Engineer: What are the two sequences?

Analyst: The target is the phosphocarrier protein HPr from Chlamydiia, possibly a single domain of it: MSIQSPMERCKAKGIFVVRNERGLHTRPSTEIVKCAAAFKSDVRLTYQKTEVNAKSLLGILMLAATRGSRISVTATGDDAQQAVETLLDLARNKFNINY

The starting binder is an antibody Fv: VH: EVQLQQSGAELVKPGASVKLSCKASGYTFTPAYMHWVKQRPGRGLEWIGRIFPKLGITKYNEKFKSKATLTVDKPSSTAYMQLSSLTSEDSAVYYCARQTIVRGSRLDYWGQGTTLTVSS VL: QAVVTQESALTTSPGETVTLTCRSSTGAVTESNYANWVQEKPDHLFTGLIGGTSNRFPGVPARFSGSLIGNKAALTITGAQTEDEAIYFCALNINFHEVFGGGTKLTVL

Predicted starting complex, target first:
């Protein structure tokens, strides 16, 4: 049951640091939603013990994450690794937003 | 049937740029990552990077970050790699390879390769 | 800088079972490295065999299997055939990068 089977709950984890000067305001948060929604996995963001659905704009805004905040990303599903990898790539490029 | 048809061999001069193409067919293009891989004789395989066609989001091997630029044209289901400031070190066979989006998400179908020769 | 190491060459005979291994310089290979096995035949004909450690791609013969053994990824060919003579690469996802091993040349005599 162990090593030779894929994990029943395909999980992936990652961490990104908010690099946007104005934090996760509406624009980068919208980009997070668009990215997460492209995947079938359940994608969660955690900041300061608050966990939100990465596919929910309101949820992400409620994190109130500022520049320098470390955000944990977890995903569960068949495409979980891709979802985390892609979201981290997007975050590294400041969600293509220079503010 | 899944096919990745790559553009033909290129002979170019040092300092130039080249844009290699990879046309996908037989599957839904936009949700599957496309990877690019370099092979030089006796040096095995080097991963260049990947692109998520649906959103254009890329990840590069740091070694290639200033060398390669990955793009897609969604209507034509075609992935591109531009290599800039070419040197003899860029002479190689370049492959595109699809990453499946199902369980076991890794490289399954490969293009036939494009030979790039950089010669003075 | 992660290095993925494979045997440079192995020799087997038709009908024998052979196992190729894939080791990471960063530690034990786990399911989170999504080990991927790819076969290269002449002339530059690449075919994916296995992804996600053990998931055989459609059309790949059942004699090919993937697993984790002793902190390494492993490709096992049960009942090797002469057409299995090829170069086999593994790739591991390490810190969200794909890292290829040097490839194993399998000779079937």
């Amino acid at each position: 049951m162990s090593i030779q089977s894929p994990m029943e709950r395909c999980k992936a984890k990652g961490i990104f640091v908010v690099r946007n000067e104005r934090g996760l305001h509406t624009r980068p948060s919208t980009e997070i939603v668009k990215c997460a929604a492209a995947f079938k996995s359940d994608v969660r963001l955690t900041y300061q013990k608050t966990e939100v659905n990465a596919k929910s704009l309101l949820g992400i805004l409620m994190l109130a994450a500022t520049r320098g905040s470390r955000i944990s990303v977890t995903a569960t599903g068949d495409d979980a690794q891709q979802a985390v990898e892609t979201l981290l790539d997007l975050a590294r490029n400041k969600f293509n937003i220079n503010y | 049937e899944v096919q990745l048809q790559q553009s033909g061999a290129e002979l170019v001069k040092p300092g130039a740029s080249v844009k290699l193409s990879c046309k996908a067919s037989g599957y839904t293009f936009t949700p599957a990552y496309m990877h690019w891989v370099k092979q030089r004789p006796g040096r095995g395989l080097e991963w260049i990077g990947r692109i998520f066609p649906k959103l254009g989001i890329t990840k590069y091997n740091e070694k290639f970050k200033s060398k390669a630029t990955l793009t897609v044209d969604k209507p034509s289901s075609t992935a591109y790699m531009q290599l800039s400031s070419l040197t003899s070190e860029d002479s190689a066979v370049y492959y595109c390879a699809r990453q499946t989006i199902v369980r076991g998400s890794r490289l399954d179908y490969w293009g036939q390769g494009t030979t790039l020769t950089v010669s003075s | 800088q992660a290095v993925v190491t494979q045997e440079s060459a192995l020799t087997t005979s038709p009908g024998e079972t052979v196992t190729l291994t894939c080791r990471s310089s960063t530690g034990a290979v786990t399911e989170s490295n999504y080990a991927n096995w790819v076969q290269e035949k002449p002339d530059h004909l690449f075919t994916g065999l296995i992804g996600g450690t053990s998931n055989r791609f459609p059309g790949v013969p059942a004699r090919f299997s993937g697993s984790l053994i002793g902190n390494k990824a492993a490709l096992t060919i049960t009942g090797a055939q002469t057409e299995d003579e090829a170069i086999y690469f593994c790739a591991l996802n390490i810190n969200f990068h794909e890292v290829f091993g040097g490839g194993t040349k399998l000779t079937v005599l």

Engineer: Where is the site?

Analyst: Mostly on the target's helices, around C35 and A38 and from Q81 to N93, with F39, D78 and D79 in adjoining loops and some strand residues at the edge. It mixes acidic, polar and hydrophobic side chains. Numbering is sequential along each chain, with no antibody scheme applied. All the structures and outcomes here are model predictions, not experimental results.

Engineer: The first round is light-chain N93L, in CDR-L3. What happens?

Analyst: Predicted affinity is about the same, so the parent sequence, meaning the best design so far, stays. Light-chain N93 hydrogen-bonds to target E85, while leucine cannot and only grazes Q81 and E85. Elsewhere, heavy-chain R106 gains a salt bridge to E85 and heavy-chain Y33 gains contacts with T86 and D89, though heavy-chain R50 stops packing against E85. These shifts may offset the lost bond.

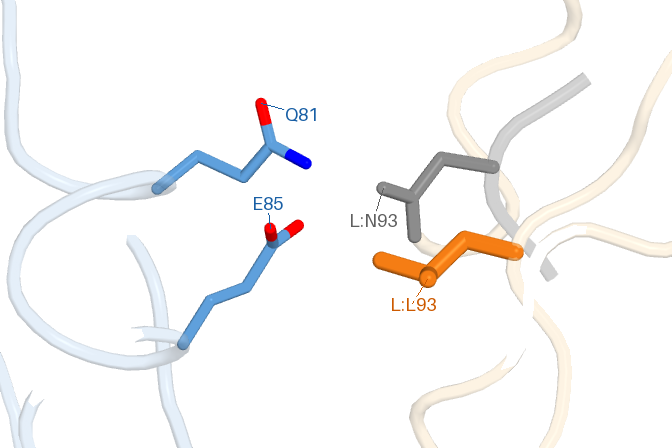
Light-chain N93L beside target Q81 and E85, with the old side chain in gray, the new one in orange and target residues in blue. Here and below, any dashes link polar atoms that lie close in one sampled model; a bond that most other predictions lack is treated as absent in the text.

Engineer: What about heavy-chain L55T in CDR-H2, together with light-chain S54A in CDR-L2?

Analyst: Predicted affinity is far lower, and both are dropped. In the parent sequence, heavy-chain L55 rests against target C35, and light-chain S54 has no consistent contact. The mutant cannot be placed reliably on the target. Threonine is shorter and more polar than leucine, so losing a hydrophobic contact is a plausible cause, but the paired mutations leave that unproven.

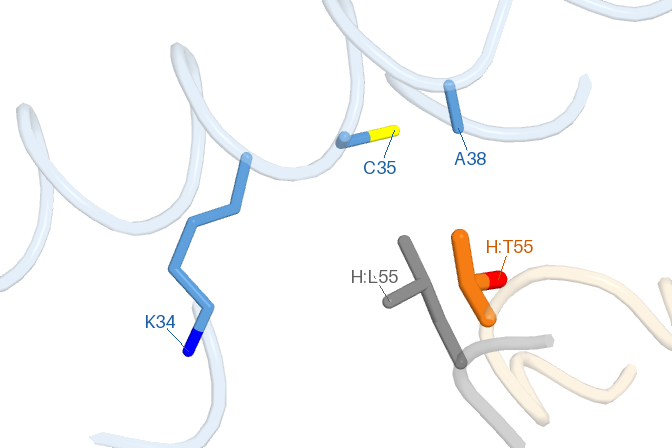
Heavy-chain L55T with target K34, C35 and A38.

Engineer: How does heavy-chain P31Y fare, in CDR-H1?

Analyst: It lowers predicted affinity and is not kept. The proline only brushes target Q82, and the much larger tyrosine does no more than brush A38 and Q82. Heavy-chain R106 again gains its salt bridge to E85, and R50 loses its packing there. The contacts don't explain the drop, though proline may help shape the loop.

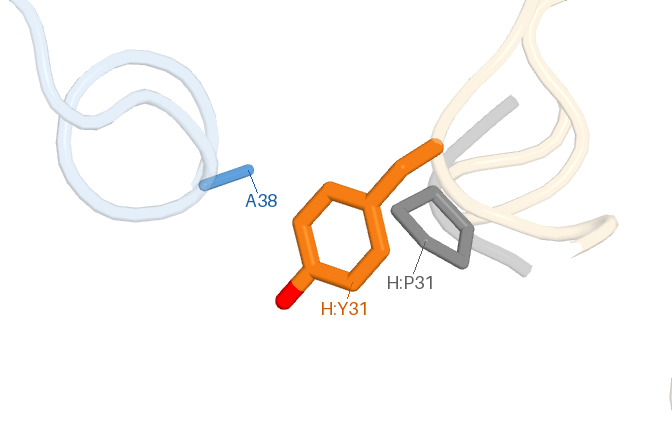
Heavy-chain P31Y near target A38.

Engineer: And heavy-chain I101P, in CDR-H3?

Analyst: Predicted affinity increases, and this becomes the parent sequence. Isoleucine and proline both make only glancing contact with target D78, D79 and Q82, so no new interaction accounts for the gain. Proline restricts the backbone, and it may hold the loop in a shape that suits the site.

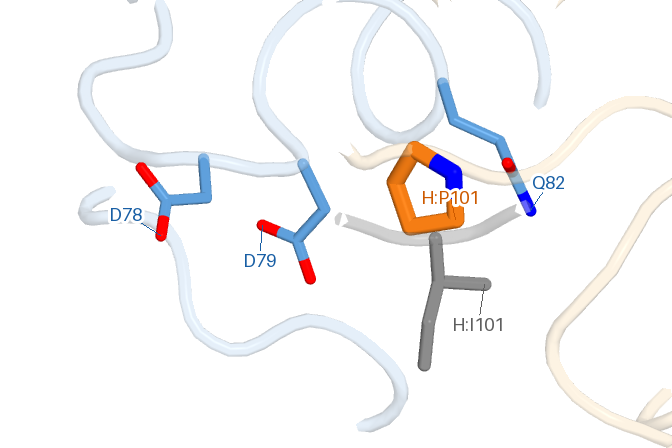
Heavy-chain I101P with target D78, D79 and Q82.

Engineer: Next is heavy-chain Y33D, in CDR-H1.

Analyst: Predicted affinity is higher, so the mutation is carried forward. The tyrosine packs against target Q82 and hydrogen-bonds to the backbone of Q82 and T86, as well as to the T86 side chain. Aspartate hydrogen-bonds to Q82 but gives up T86 and brings a negative charge close to E85. On contacts alone that looks like a poor trade. Perhaps the smaller side chain lets the surrounding loops settle better against the helix.

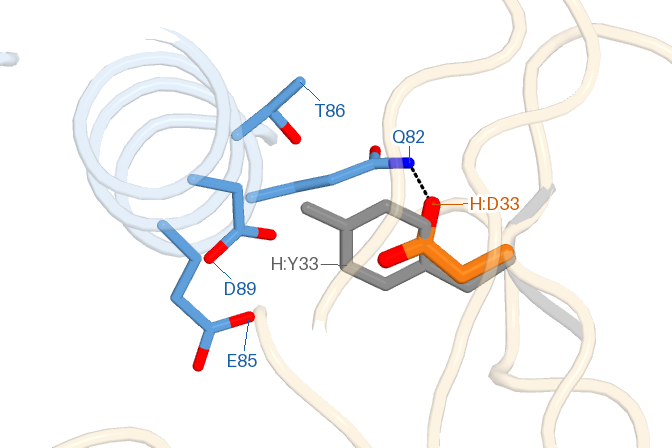
Heavy-chain Y33D with target Q82, E85, T86 and D89.

Engineer: What comes of heavy-chain R103G in CDR-H3 with light-chain F96Y in CDR-L3?

Analyst: The pair raises predicted affinity, and both join the parent sequence. Heavy-chain position 103 makes a backbone-to-backbone hydrogen bond with target D78 before and after, so that bond needs no arginine side chain. Light-chain F96 lies against V84, E85 and L88, and tyrosine keeps the last two. Glycine frees the backbone and tyrosine adds a hydroxyl near a polar surface. Either could help, but neither is tested alone and the contacts show no clear gain.

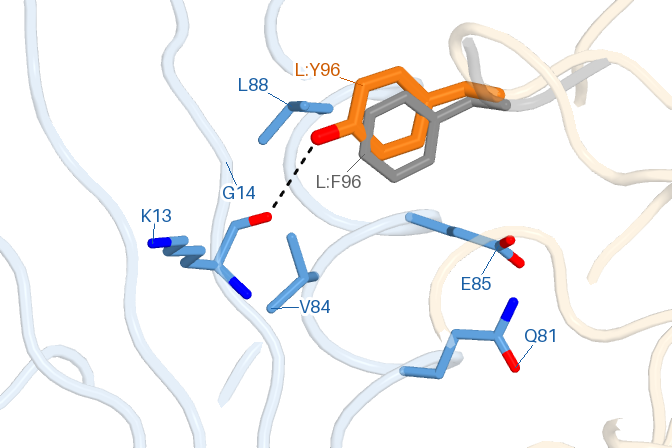
Light-chain F96Y with target K13, G14, Q81, V84, E85 and L88.

Engineer: Does light-chain E31T, in CDR-L1, change anything?

Analyst: Predicted affinity is essentially unchanged, and the parent sequence keeps its glutamate. Neither side chain makes lasting contact with the target. Removing a negative charge might seem useful against an acidic site, but this one is probably too far away to matter.

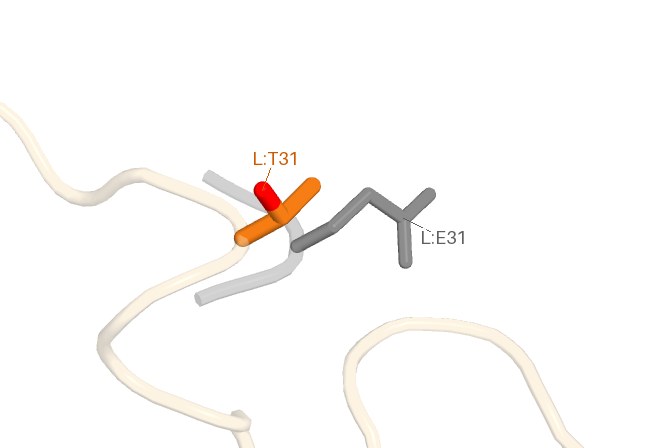
Light-chain E31T, with no target residue close enough to be drawn.

Engineer: This round combines heavy-chain V102E in CDR-H3 and light-chain Y34Q in CDR-L1.

Analyst: Predicted affinity decreases sharply, and neither is kept. Heavy-chain V102 packs against target D78, whereas glutamate hardly reaches it and would put one acid beside another. Light-chain Y34 lies against Q81. Glutamine keeps that contact and adds a hydrogen bond, but it lacks the broad aromatic face. The new bond does not rescue the pair, and this round alone cannot divide the loss between them.

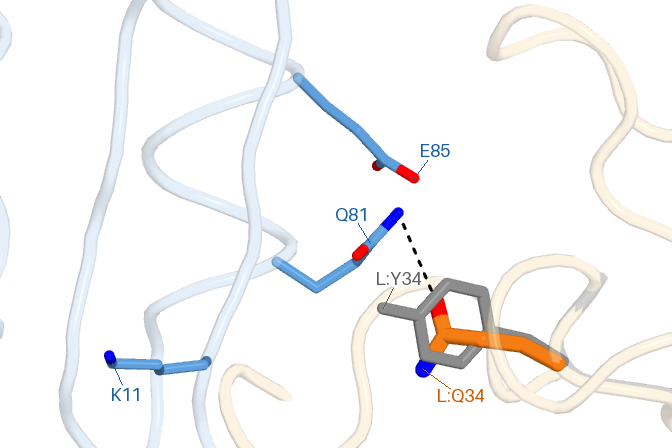
Light-chain Y34Q with target K11, Q81 and E85.

Engineer: What does heavy-chain I57M do, in CDR-H2?

Analyst: It gives a much lower predicted affinity, so the isoleucine stays. Heavy-chain I57 nestles against target T86, D89 and L90, and with methionine no dependable binding arrangement emerges. Both are hydrophobic, which suggests that shape matters here. A compact, branched side chain may fit this helical surface where a longer, more flexible one does not.

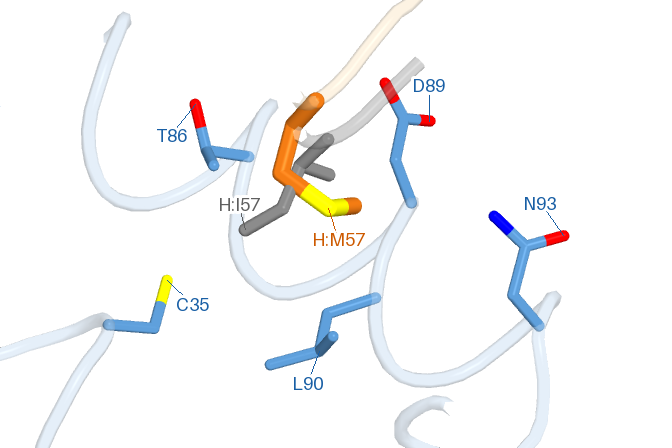
Heavy-chain I57M with target C35, T86, D89, L90 and N93.

Engineer: And heavy-chain V102E on its own?

Analyst: Predicted affinity is lower, and the parent sequence stands. This time glutamate packs against target D78 just as valine does, so the likely cost is charge repulsion rather than lost contact. The decrease is smaller than with the earlier pair, which suggests that light-chain Y34Q adds to the damage in that combination.

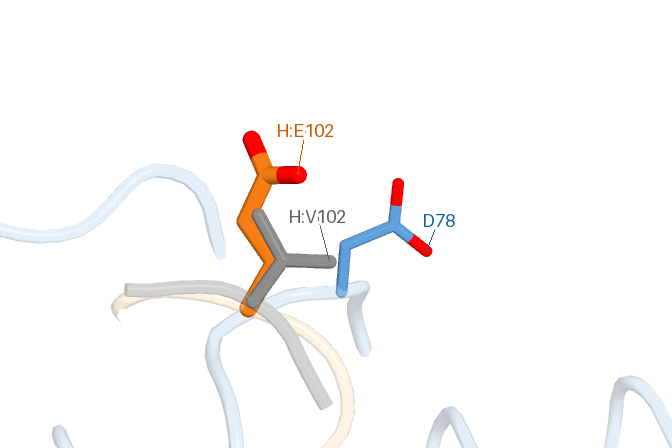
Heavy-chain V102E beside target D78.

Engineer: How about heavy-chain R50M, in CDR-H2?

Analyst: Predicted affinity decreases steeply, and the mutation is discarded. The arginine lies against target E85 and forms a salt bridge with D89. With methionine, the complex can no longer be modelled with confidence. Methionine offers a long side chain but no charge, so the positive group facing these acids is probably what is missed.

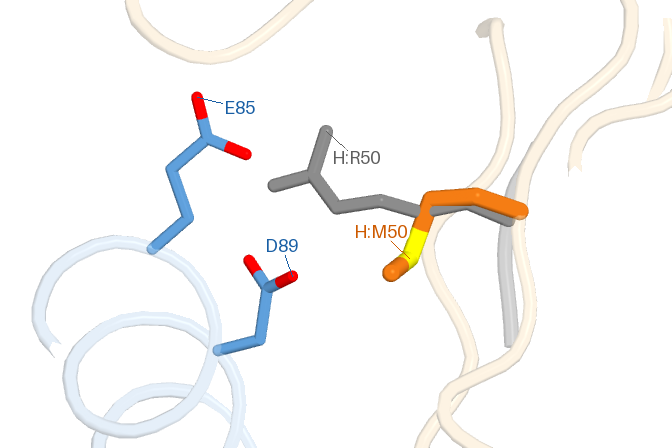
Heavy-chain R50M with target E85 and D89.

Engineer: What is the result for heavy-chain R106N, in CDR-H3?

Analyst: A lower predicted affinity, so the arginine is retained. In the parent sequence it hydrogen-bonds to target Q81 and forms a salt bridge with E85. The shorter, neutral asparagine makes no stable contact. Heavy-chain R50 picks up a salt bridge to E85, and heavy-chain D33 and light-chain E98 no longer sit close to that like charge. Those adjustments apparently fall short of replacing the arginine.

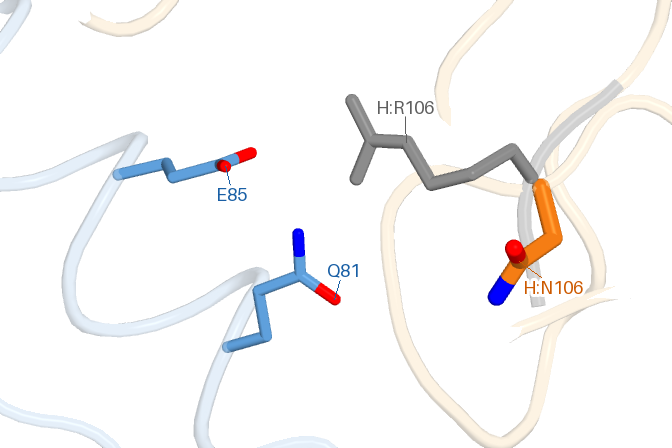
Heavy-chain R106N with target Q81 and E85.

Engineer: Now heavy-chain F52S, in CDR-H2.

Analyst: Predicted affinity is far lower, and the parent sequence is unchanged. The phenylalanine ring covers target A38, F39, Q82 and T86, spanning both helical stretches, while serine only skims T86. Heavy-chain K54 gains a hydrogen bond to the A38 backbone and heavy-chain L55 reaches F39, but these seem a poor substitute for burying a large hydrophobic ring.

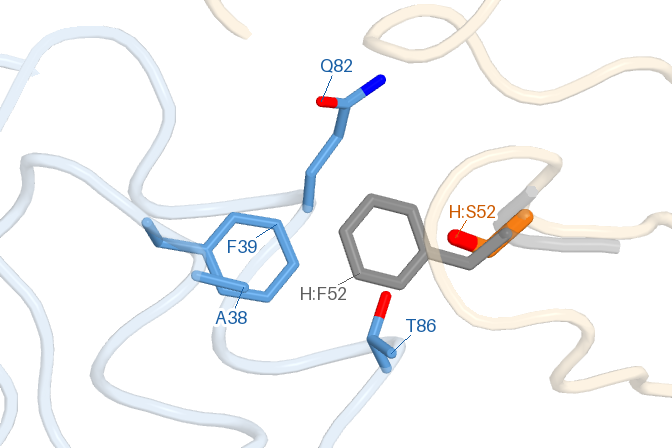
Heavy-chain F52S with target A38, F39, Q82 and T86.

Engineer: What about heavy-chain I57V together with light-chain Y34Q?

Analyst: Predicted affinity decreases, so both are left out. Valine still meets target T86, D89 and L90, and glutamine still packs against Q81, here without a hydrogen bond. Light-chain E98 also loses its unfavorable closeness to E85, so the contacts don't explain the decline. Both replacements are smaller and may bury less surface, but either could be responsible. Valine does preserve a bound arrangement where methionine does not, which fits a preference for branching at heavy-chain position 57.

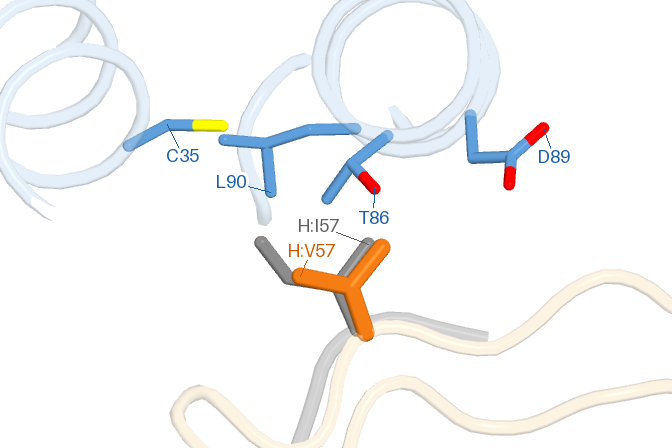
Heavy-chain I57V with target C35, T86, D89 and L90.

Engineer: And heavy-chain R50H?

Analyst: Predicted affinity is much lower, and the arginine stays. Its packing on target E85 and salt bridge to D89 give way to a complex with no reliable placement. Histidine is shorter and mostly uncharged at neutral pH. Taken with the methionine result, this suggests the position needs both reach and positive charge.

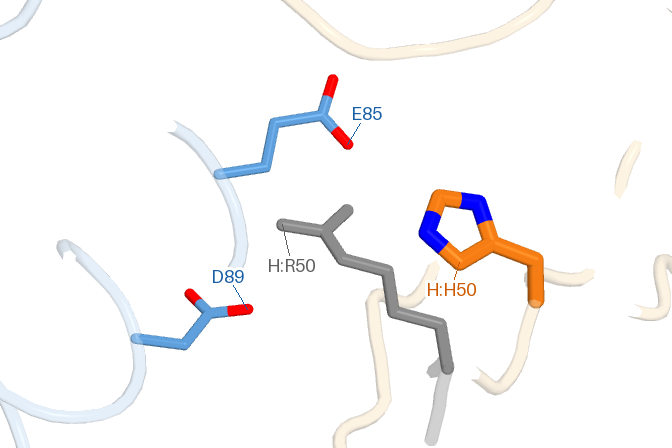
Heavy-chain R50H with target E85 and D89.

Engineer: Which design is best overall?

Analyst: The one carrying heavy-chain Y33D, I101P and R103G with light-chain F96Y. Its predicted affinity is far higher than that of the starting design, and its interface is modelled with confidence. Its sequence is: VH: EVQLQQSGAELVKPGASVKLSCKASGYTFTPADMHWVKQRPGRGLEWIGRIFPKLGITKYNEKFKSKATLTVDKPSSTAYMQLSSLTSEDSAVYYCARQTPVGGSRLDYWGQGTTLTVSS VL: QAVVTQESALTTSPGETVTLTCRSSTGAVTESNYANWVQEKPDHLFTGLIGGTSNRFPGVPARFSGSLIGNKAALTITGAQTEDEAIYFCALNINYHEVFGGGTKLTVL

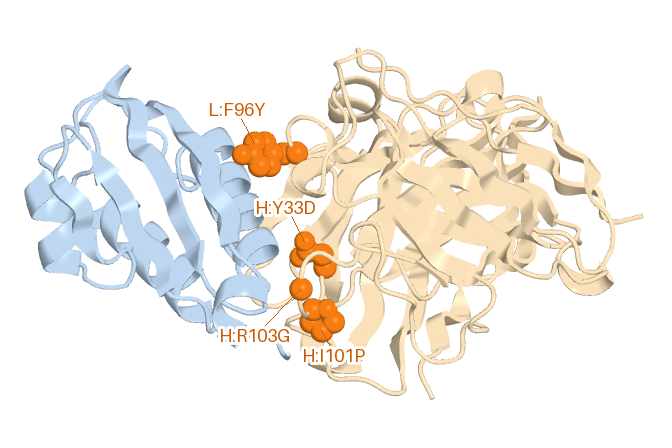
The whole final complex, with the target in pale blue, the binder in pale orange and the side chains that differ from the start as orange spheres.

Engineer: So what does this target want from a binder?

Analyst: The predictions favor long, positive side chains facing its acidic helix, with heavy-chain R50 at target D89 and heavy-chain R106 at E85 and Q81. Beside them they favor well-fitted hydrophobic residues: an aromatic ring at heavy-chain 52 over A38, F39 and T86, a branched isoleucine at heavy-chain 57 against T86 and L90, and probably leucine at heavy-chain 55 against C35.

Around that core, they favor a small aspartate at heavy-chain 33 bonding to Q82, proline at heavy-chain 101, and an uncharged valine at heavy-chain 102 beside D78. Heavy-chain G103 and light-chain Y96 are supported only as a pair, and light-chain Y34 on Q81 seems worth keeping.

They argue against replacing either interface arginine with a neutral residue, shrinking the ring at heavy-chain 52, putting methionine at heavy-chain 57 or tyrosine at heavy-chain 31, and placing an acid against D78. An extra hydrogen bond is no guarantee of higher predicted affinity, and the gains here come with little or no new contact, which suggests that loop shape and fit matter too.